The target was a Crp/Fnr family transcriptional regulator from Sphingobacterium.

Target sequence: MKREKILLTDYLDSIFPLWEKEVPKFMDYIEEIKLETDEPLPSQRGDIYFVSSGAIAKYHKKIPKRYITPGELIMIKFDSKPLFFRALEDSCILLIQRRDLYQLANNYPVTIQLYDQLLARQEQAADFRELVLEMPKAERLEMFRSKFSTIIPLINRTELASYLGVSREYLRRLF

Starting minibinder sequence: SIQTFLYAARYTITAAKRPGFGFPLKELKEYQLEVGKKMLKEEGDQFTEEEIKELKQVIKDLKEAIKAMD

The predicted pose of the binder on its target:
């Protein structure tokens, strides 16, 4: 098993333990994308992305909305508006393209159930920023650190302040 | 194989659309329709009369299912 796929295998084992028996060719469709620091992820609706190493930032209208770290998915809804993703550091991303999902489902119909479970897990993870924004401003940086301490040095102060919903000057006082 | 395709297409035809966001079943049915048509045109002489009958019925069912989702 390739090193890059170990986290994905662990992820799949946790949400759909029989995935290897039920969808035996799933790993055959995995493509590897290497991104350099600041490189955009060329994202497409319906594709599934998994962060194997590195870190990715998600933006809407230049406002950071989510940070994705190793062991996490990025799934873009088929009816979603365009989103922008950028590598915060050199990253390895595993990809299954939308067309390959159709082939998988045509060969192994249980793929439909697997997809829906992946989506449910990703949606559980996606709302962290909303929780942070509900907190008093003085507590937001520490809440962010509790999950993202290792990527804080990769995020410039203007971007982090925008994520936390505070001014850059206010953020400086919290450090 | 034709039997794998027939099973998968029938599964998809009966799959209920999930509320909110889920697997794109209409697009999958469209993909399967094109695969089915291609199999019939290009490999039809390799199938039994019964298999051809089943394939034609599944193609018809896919068309109807896709139309019902509009």
């Amino acid at each position: 098993m390739k090193r890059e796929k170990i986290l994905l295998t662990d992820y799949l084992d946790s949400i759909f333990p029989l995935w290897e028996k039920e969808v035996p060719k799933f790993m055959d469709y995995i493509e590897e994308i290497k991104l350099e620091t600041d490189e955009p992820l060329p994202s497409q609706r319906g594709d599934i992305y998994f962060v194997s190493s590195g870190a990715i930032a998600k933006y809407h209208k230049k406002i950071p909305k989510r940070y994705i770290t190793p062991g996490e998915l990025i799934m873009i809804k088929f009816d979603s508006k365009p989103l922008f993703f950028r590598a915060l550091e050199d990253s390895c991303i595993l990809l299954i393209q939308r067309r390959d999902l159709y082939q998988l489902a045509n060969n192994y119909p249980v793929t439909i159930q697997l997809y829906d479970q992946l989506l449910a897990r990703q949606e559980q993870a996606a709302d962290f920023r909303e929780l942070v924004l509900e907190m008093p401003k003085a507590e937001r940086l520490e809440m962010f650190r509790s999950k993202f301490s290792t990527i804080i040095p990769l995020i410039n102060r203007t971007e982090l302040a925008s994520y936390l919903g505070v001014s850059r000057e206010y953020l400086r006082r919290l450090f | 194989s034709i039997q794998t395709f027939l099973y998968a297409a029938r599964y998809t035809i009966t799959a209920a659309k999930r509320p909110g966001f889920g697997f794109p079943l209409k697009e999958l049915k469209e993909y399967q329709l094109e695969v089915g048509k291609k199999m019939l045109k290009e490999e039809g002489d390799q199938f039994t009369e019964e298999e051809i009958k089943e394939l034609k019925q599944v193609i018809k069912d896919l068309k109807e299912a896709i139309k019902a989702m509009d």

All structures and outcomes described here were computed predictions, and no affinity was measured.

## Candidate 1

Gln32Gly removed a side chain in the binder's second helix that hydrogen-bonded to target Asn106. The edit was predicted to weaken binding, and the starting design remained the parent. No reliable pose emerged, but losing the hydrogen bond and putting flexible glycine in a helix could both have contributed.

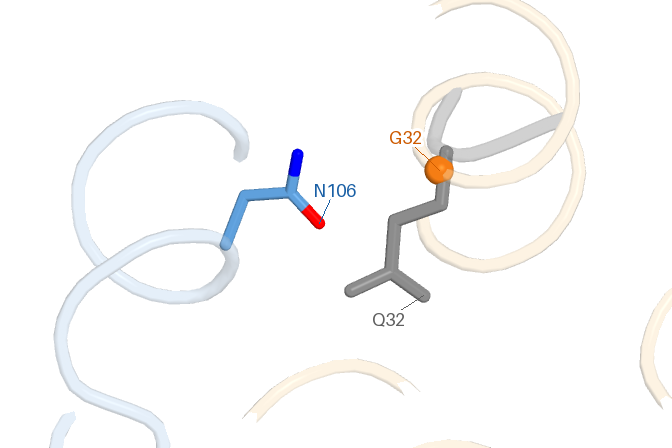
Gln32Gly beside target Asn106, with the old side chain in gray, the new in orange and the target in blue. Dashes in these pictures mark polar contacts in a single prediction; only those that persist from model to model count as bonds in the text.

## Candidate 2

Ala8Gly, Gly22Arg and Gln46Lys came together. In the binder, first-helix Ala8 rested against target Asn106, loop residue Gly22 grazed target Tyr115, Asp116 and Leu119, and Gln46 made no lasting contact. The modelled complex seemed more tightly bound, and this candidate became the parent.

Arg22 formed a salt bridge with target Glu123, lay against Asp116 and Leu119, and made a backbone hydrogen bond to Asp116. These gains plausibly outweighed its nearness to the target's positive Lys77, although no edit was isolated. Binder Thr4 also met target Asn107, while binder positions 8, 24, 25 and 28 lost some packing.

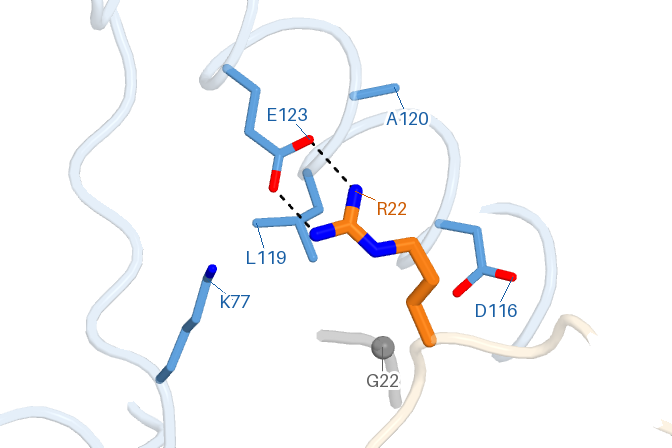
Gly22Arg with target Lys77, Asp116, Leu119 and Glu123.

## Candidate 3

Lys29Leu changed a second-helix residue with no steady target contact. The predicted interface was better than the parent's, and the edit was kept. Leu29 made no steady contact either, but binder Leu25 and Leu28 regained their packing against target Ile112, suggesting an indirect effect on how the helix sat.

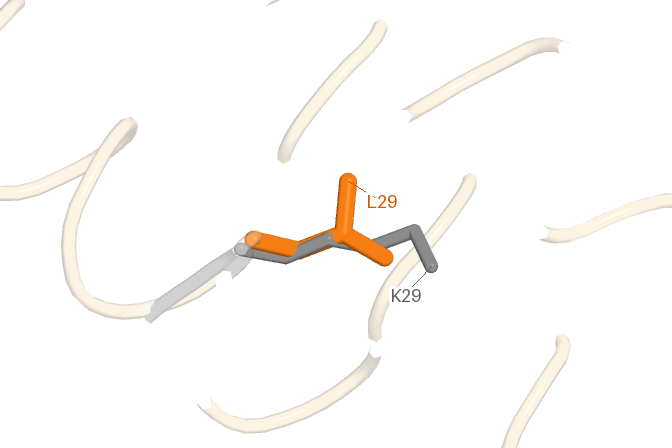
Lys29Leu, with no target residue near enough to draw.

## Candidate 4

Phe5Ala, Ala9Ile, Phe23Leu and Leu28Met were combined. Binder Phe5 and Ala9 only brushed target Asn106. From the binder's loop, Phe23 nestled among target Leu101, Tyr102, Ala105, Ile112 and Tyr115, while second-helix Leu28 shared Tyr102, Ala105 and Ile112.

The binder was predicted to hold on far more loosely than the parent, and it could not be placed with confidence. Disturbed hydrophobic packing at positions 23 and 28 was a likely cause, though the edits could not be separated.

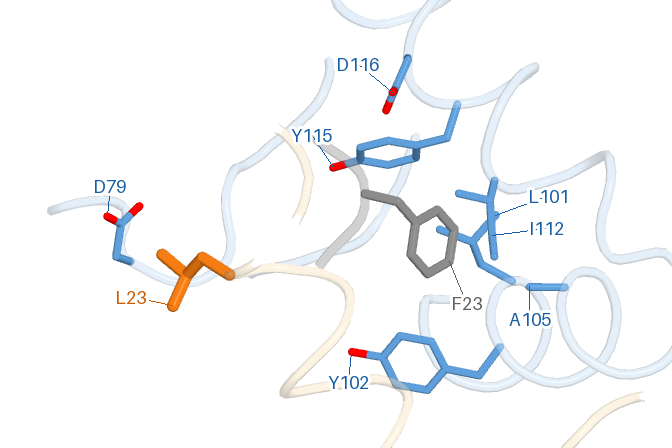
Phe23Leu laid onto the parent's pose, with target Leu101, Tyr102, Ala105, Ile112 and Tyr115.

## Candidate 5

Phe23Asn put a small polar amide in place of the ring lying in the target's hydrophobic patch. The computed verdict was much worse. No dependable pose was found, but asparagine probably could neither fill the space nor satisfy its hydrogen-bonding groups there.

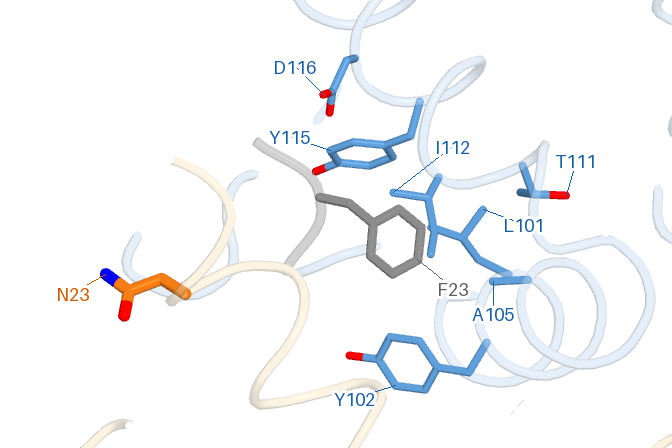
Phe23Asn laid onto the parent's pose, with target Leu101, Tyr102, Ile112 and Tyr115.

## Candidate 6

Phe5Tyr, Phe23Tyr and Leu28Phe enlarged the binder residue skimming target Asn106 and the pair touching target Tyr102, Ala105 and Ile112. The edits were expected to weaken binding greatly. The pose was uncertain, so the cause was too, but the patch may have lacked room for an added hydroxyl or another ring.

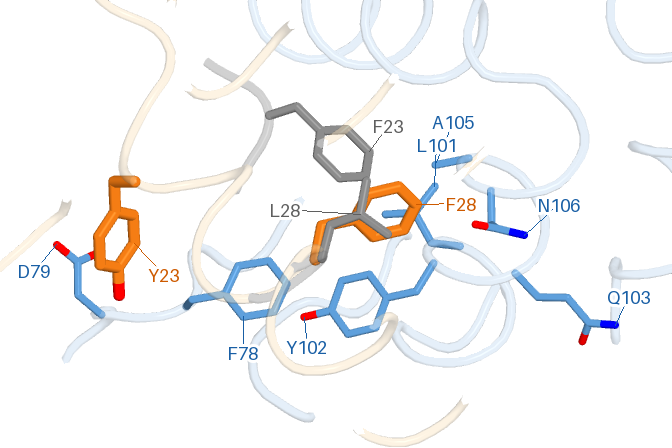
Phe23Tyr and Leu28Phe laid onto the parent's pose, with target Phe78, Leu101, Tyr102, Ala105 and Asn106.

## Candidate 7

Phe5Asn replaced a first-helix ring that made only glancing contact with target Asn106. The modelled complex seemed more tightly bound, and the edit was carried forward. Asn5 hydrogen-bonded to target Asn106, whose amide was probably better served by another amide than by a loosely placed hydrophobic ring.

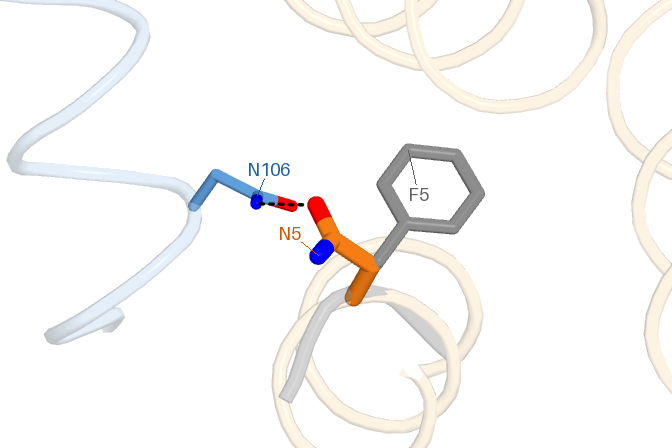
Phe5Asn beside target Asn106.

## Candidate 8

Leu28Met, now alone, exchanged the branched side chain against target Tyr102, Ala105 and Ile112 for a longer, flexible one. The predicted interface was far worse than the parent's.

Met28 still touched target Tyr102 and Ala105 but met Asn106 in place of Ile112. Binder Tyr11 also lost its hydrogen bond to target Gln113, and binder Glu27 its contact with target Tyr102. Leucine's shape, beyond its hydrophobicity, apparently helped seat the wider interface.

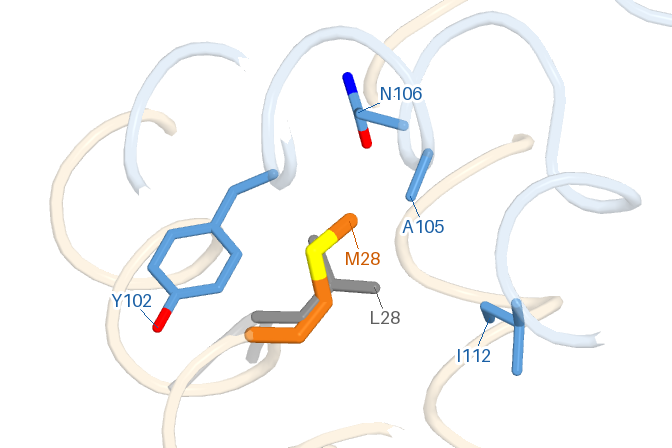
Leu28Met with target Tyr102, Ala105, Asn106 and Ile112.

## Candidate 9

Arg22Ile, Leu28Val and Gln32Arg altered, respectively, the salt-bridge partner of target Glu123, a packing partner of Ile112 and a hydrogen-bond partner of Asn106. The binder's predicted hold was far looser than the parent's. With no trustworthy pose, the loss could not be assigned, though each edit plausibly disrupted a useful contact.

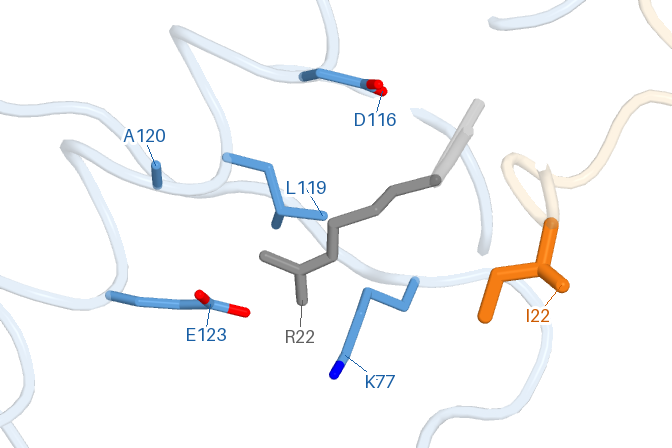
Arg22Ile laid onto the parent's pose, with target Lys77, Asp116, Leu119 and Glu123.

## Candidate 10

Phe23Met swapped the ring in the target's hydrophobic patch for a flexible nonpolar chain. In short, the prediction was much worse. Met23 kept the backbone hydrogen bond to target Asp116 and still touched Leu101, Ala105, Ile112 and Tyr115, but no longer Tyr102. Spanning the patch seemed to require phenylalanine's broad, rigid ring.

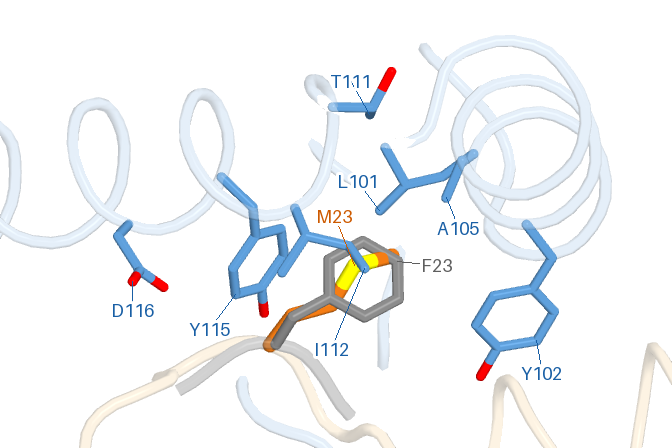
Phe23Met with target Leu101, Tyr102, Ala105, Ile112, Tyr115 and Asp116.

## Candidate 11

Phe21Arg, Arg22Ile and Glu27Tyr came together. In the binder's loop, Phe21 touched target Ile112 and Arg22 paired with target Glu123, while second-helix Glu27 lay against target Phe78 and Tyr102. The edits were expected to weaken binding sharply.

Arg21 gave up target Ile112 for a salt bridge with Asp116, Ile22 kept only the packing against target Asp116 and Leu119, and Tyr27 retained the same neighbours. Binder Tyr11 lost its hydrogen bond to target Gln113. The new charge pair apparently could not repay these losses.

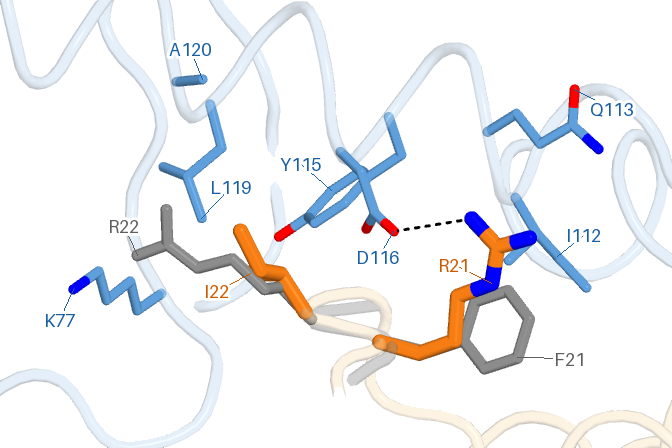
Phe21Arg and Arg22Ile with target Lys77, Ile112, Gln113, Asp116 and Leu119.

## Candidate 12

Pro24Lys replaced the loop proline resting on target Tyr115. The modelled complex seemed far more loosely bound, and no pose was convincing. Proline's restricted backbone may have held the neighbouring Phe23 in position, and a charge may also have suited this aromatic surface poorly.

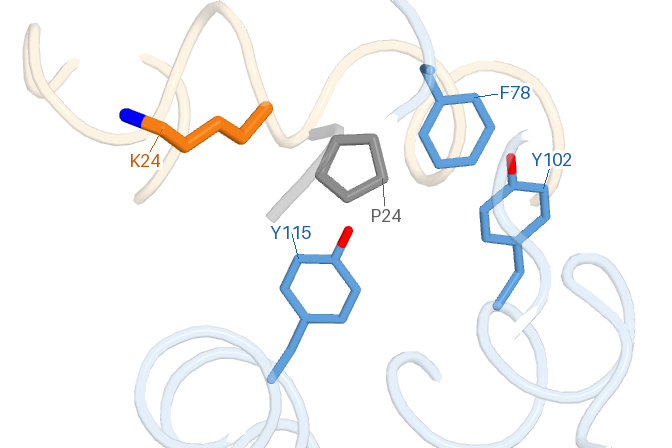
Pro24Lys laid onto the parent's pose, with target Phe78, Tyr102 and Tyr115.

## Candidate 13

Gly20His, Pro24Val and Tyr31Phe were combined. Binder Gly20 grazed target Asp116, Pro24 touched target Tyr115, and second-helix Tyr31 lay along target Arg99, Tyr102 and Gln103. The predicted interface was far poorer than the parent's, with no reliable pose. Replacing both glycine and proline could have reshaped the loop, although this candidate alone could not clear Tyr31Phe.

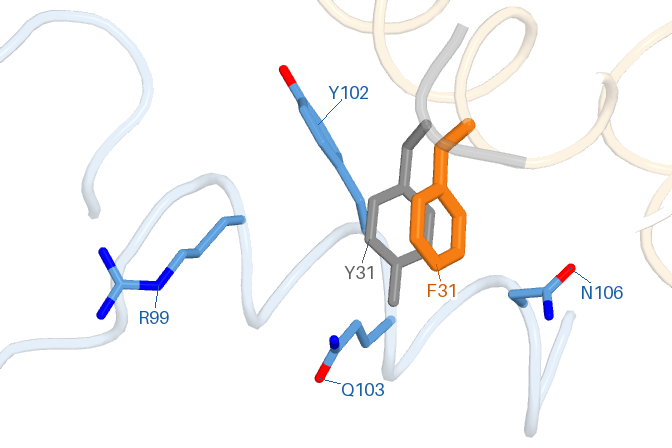
Tyr31Phe with target Arg99, Tyr102, Gln103 and Asn106.

## Candidate 14

Leu28Lys placed a charged side chain where leucine had met target Tyr102, Ala105 and Ile112. The binder was predicted to grip far more loosely than the parent. Its placement was unresolved, but lysine lacked leucine's branched shape, and burying its charge would probably have been costly.

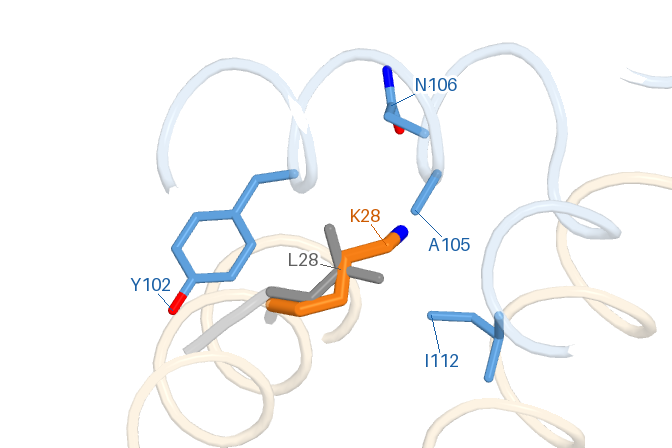
Leu28Lys with target Tyr102, Ala105, Asn106 and Ile112.

## Candidate 15

Tyr7Lys, Thr14Ala, Tyr31Phe and Asp70Asn came together. Binder Tyr7 touched target Pro109, Tyr31 lay along target Arg99, Tyr102 and Gln103, and binder Thr14 and Asp70 had no steady contact. The computed verdict was better, and this candidate became the parent.

Phe31 kept the same partners, while Lys7, Ala14 and Asn70 made no lasting contact, so the contacts did not explain the gain. The hydroxyl at position 31 appeared dispensable, which pointed to the loop edits as the trouble in candidate 13.

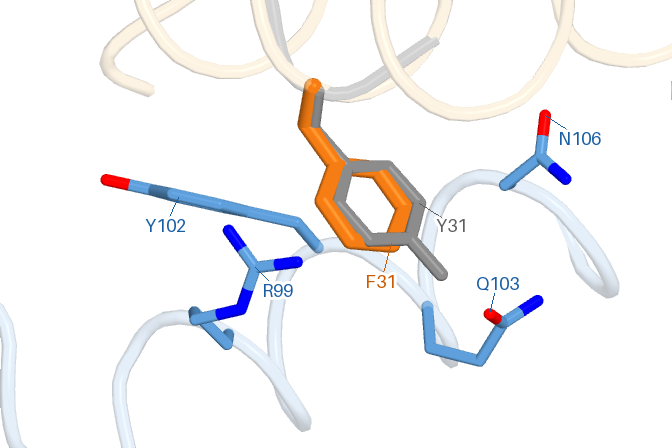
Tyr31Phe beside target Arg99, Tyr102, Gln103 and Asn106.

## Candidate 16

Glu27Tyr, now alone, changed the residue against target Phe78 and Tyr102. It was expected to leave binding about as it was, and the parent was retained. Tyr27 touched the same residues, suggesting that either side chain could supply this packing and that candidate 11 had suffered mainly from its loop edits.

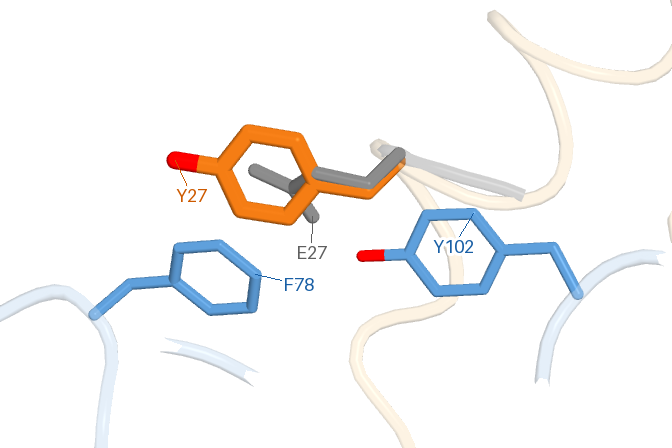
Glu27Tyr with target Phe78 and Tyr102.

## The final design

Candidate 15 was the best overall, with a confidently modelled interface and far better predicted binding than the start. It carried Phe5Asn, Tyr7Lys, Ala8Gly, Thr14Ala, Gly22Arg, Lys29Leu, Tyr31Phe, Gln46Lys and Asp70Asn.

Final sequence: SIQTNLKGARYTIAAAKRPGFRFPLKELLEFQLEVGKKMLKEEGDKFTEEEIKELKQVIKDLKEAIKAMN

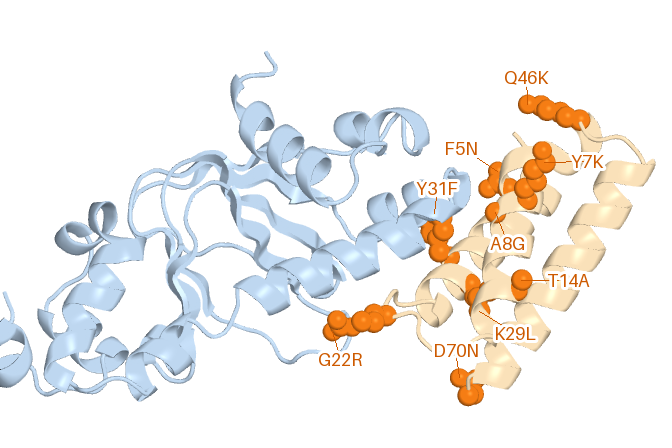
The final complex, with the target in pale blue, the binder in pale orange and side chains differing from the start as orange spheres.

The predictions favored a binder anchored by Phe23 and Leu28 on the target's hydrophobic patch around Tyr102, Ala105 and Ile112. Shape appeared to matter, since even methionine served poorly at either position. Binder Pro24 was favored alongside them, while position 31 accommodated phenylalanine or tyrosine, and position 27 glutamate or tyrosine.

Around this core, the predictions favored matched polar partners: amides at binder positions 5 and 32 for target Asn106 and, less certainly because it was never changed alone, Arg22 for target Glu123. Binder Leu29 seemed to help indirectly. They argued against removing the Gln32 side chain, replacing the loop proline, and putting polar, charged or differently shaped residues at positions 23 and 28.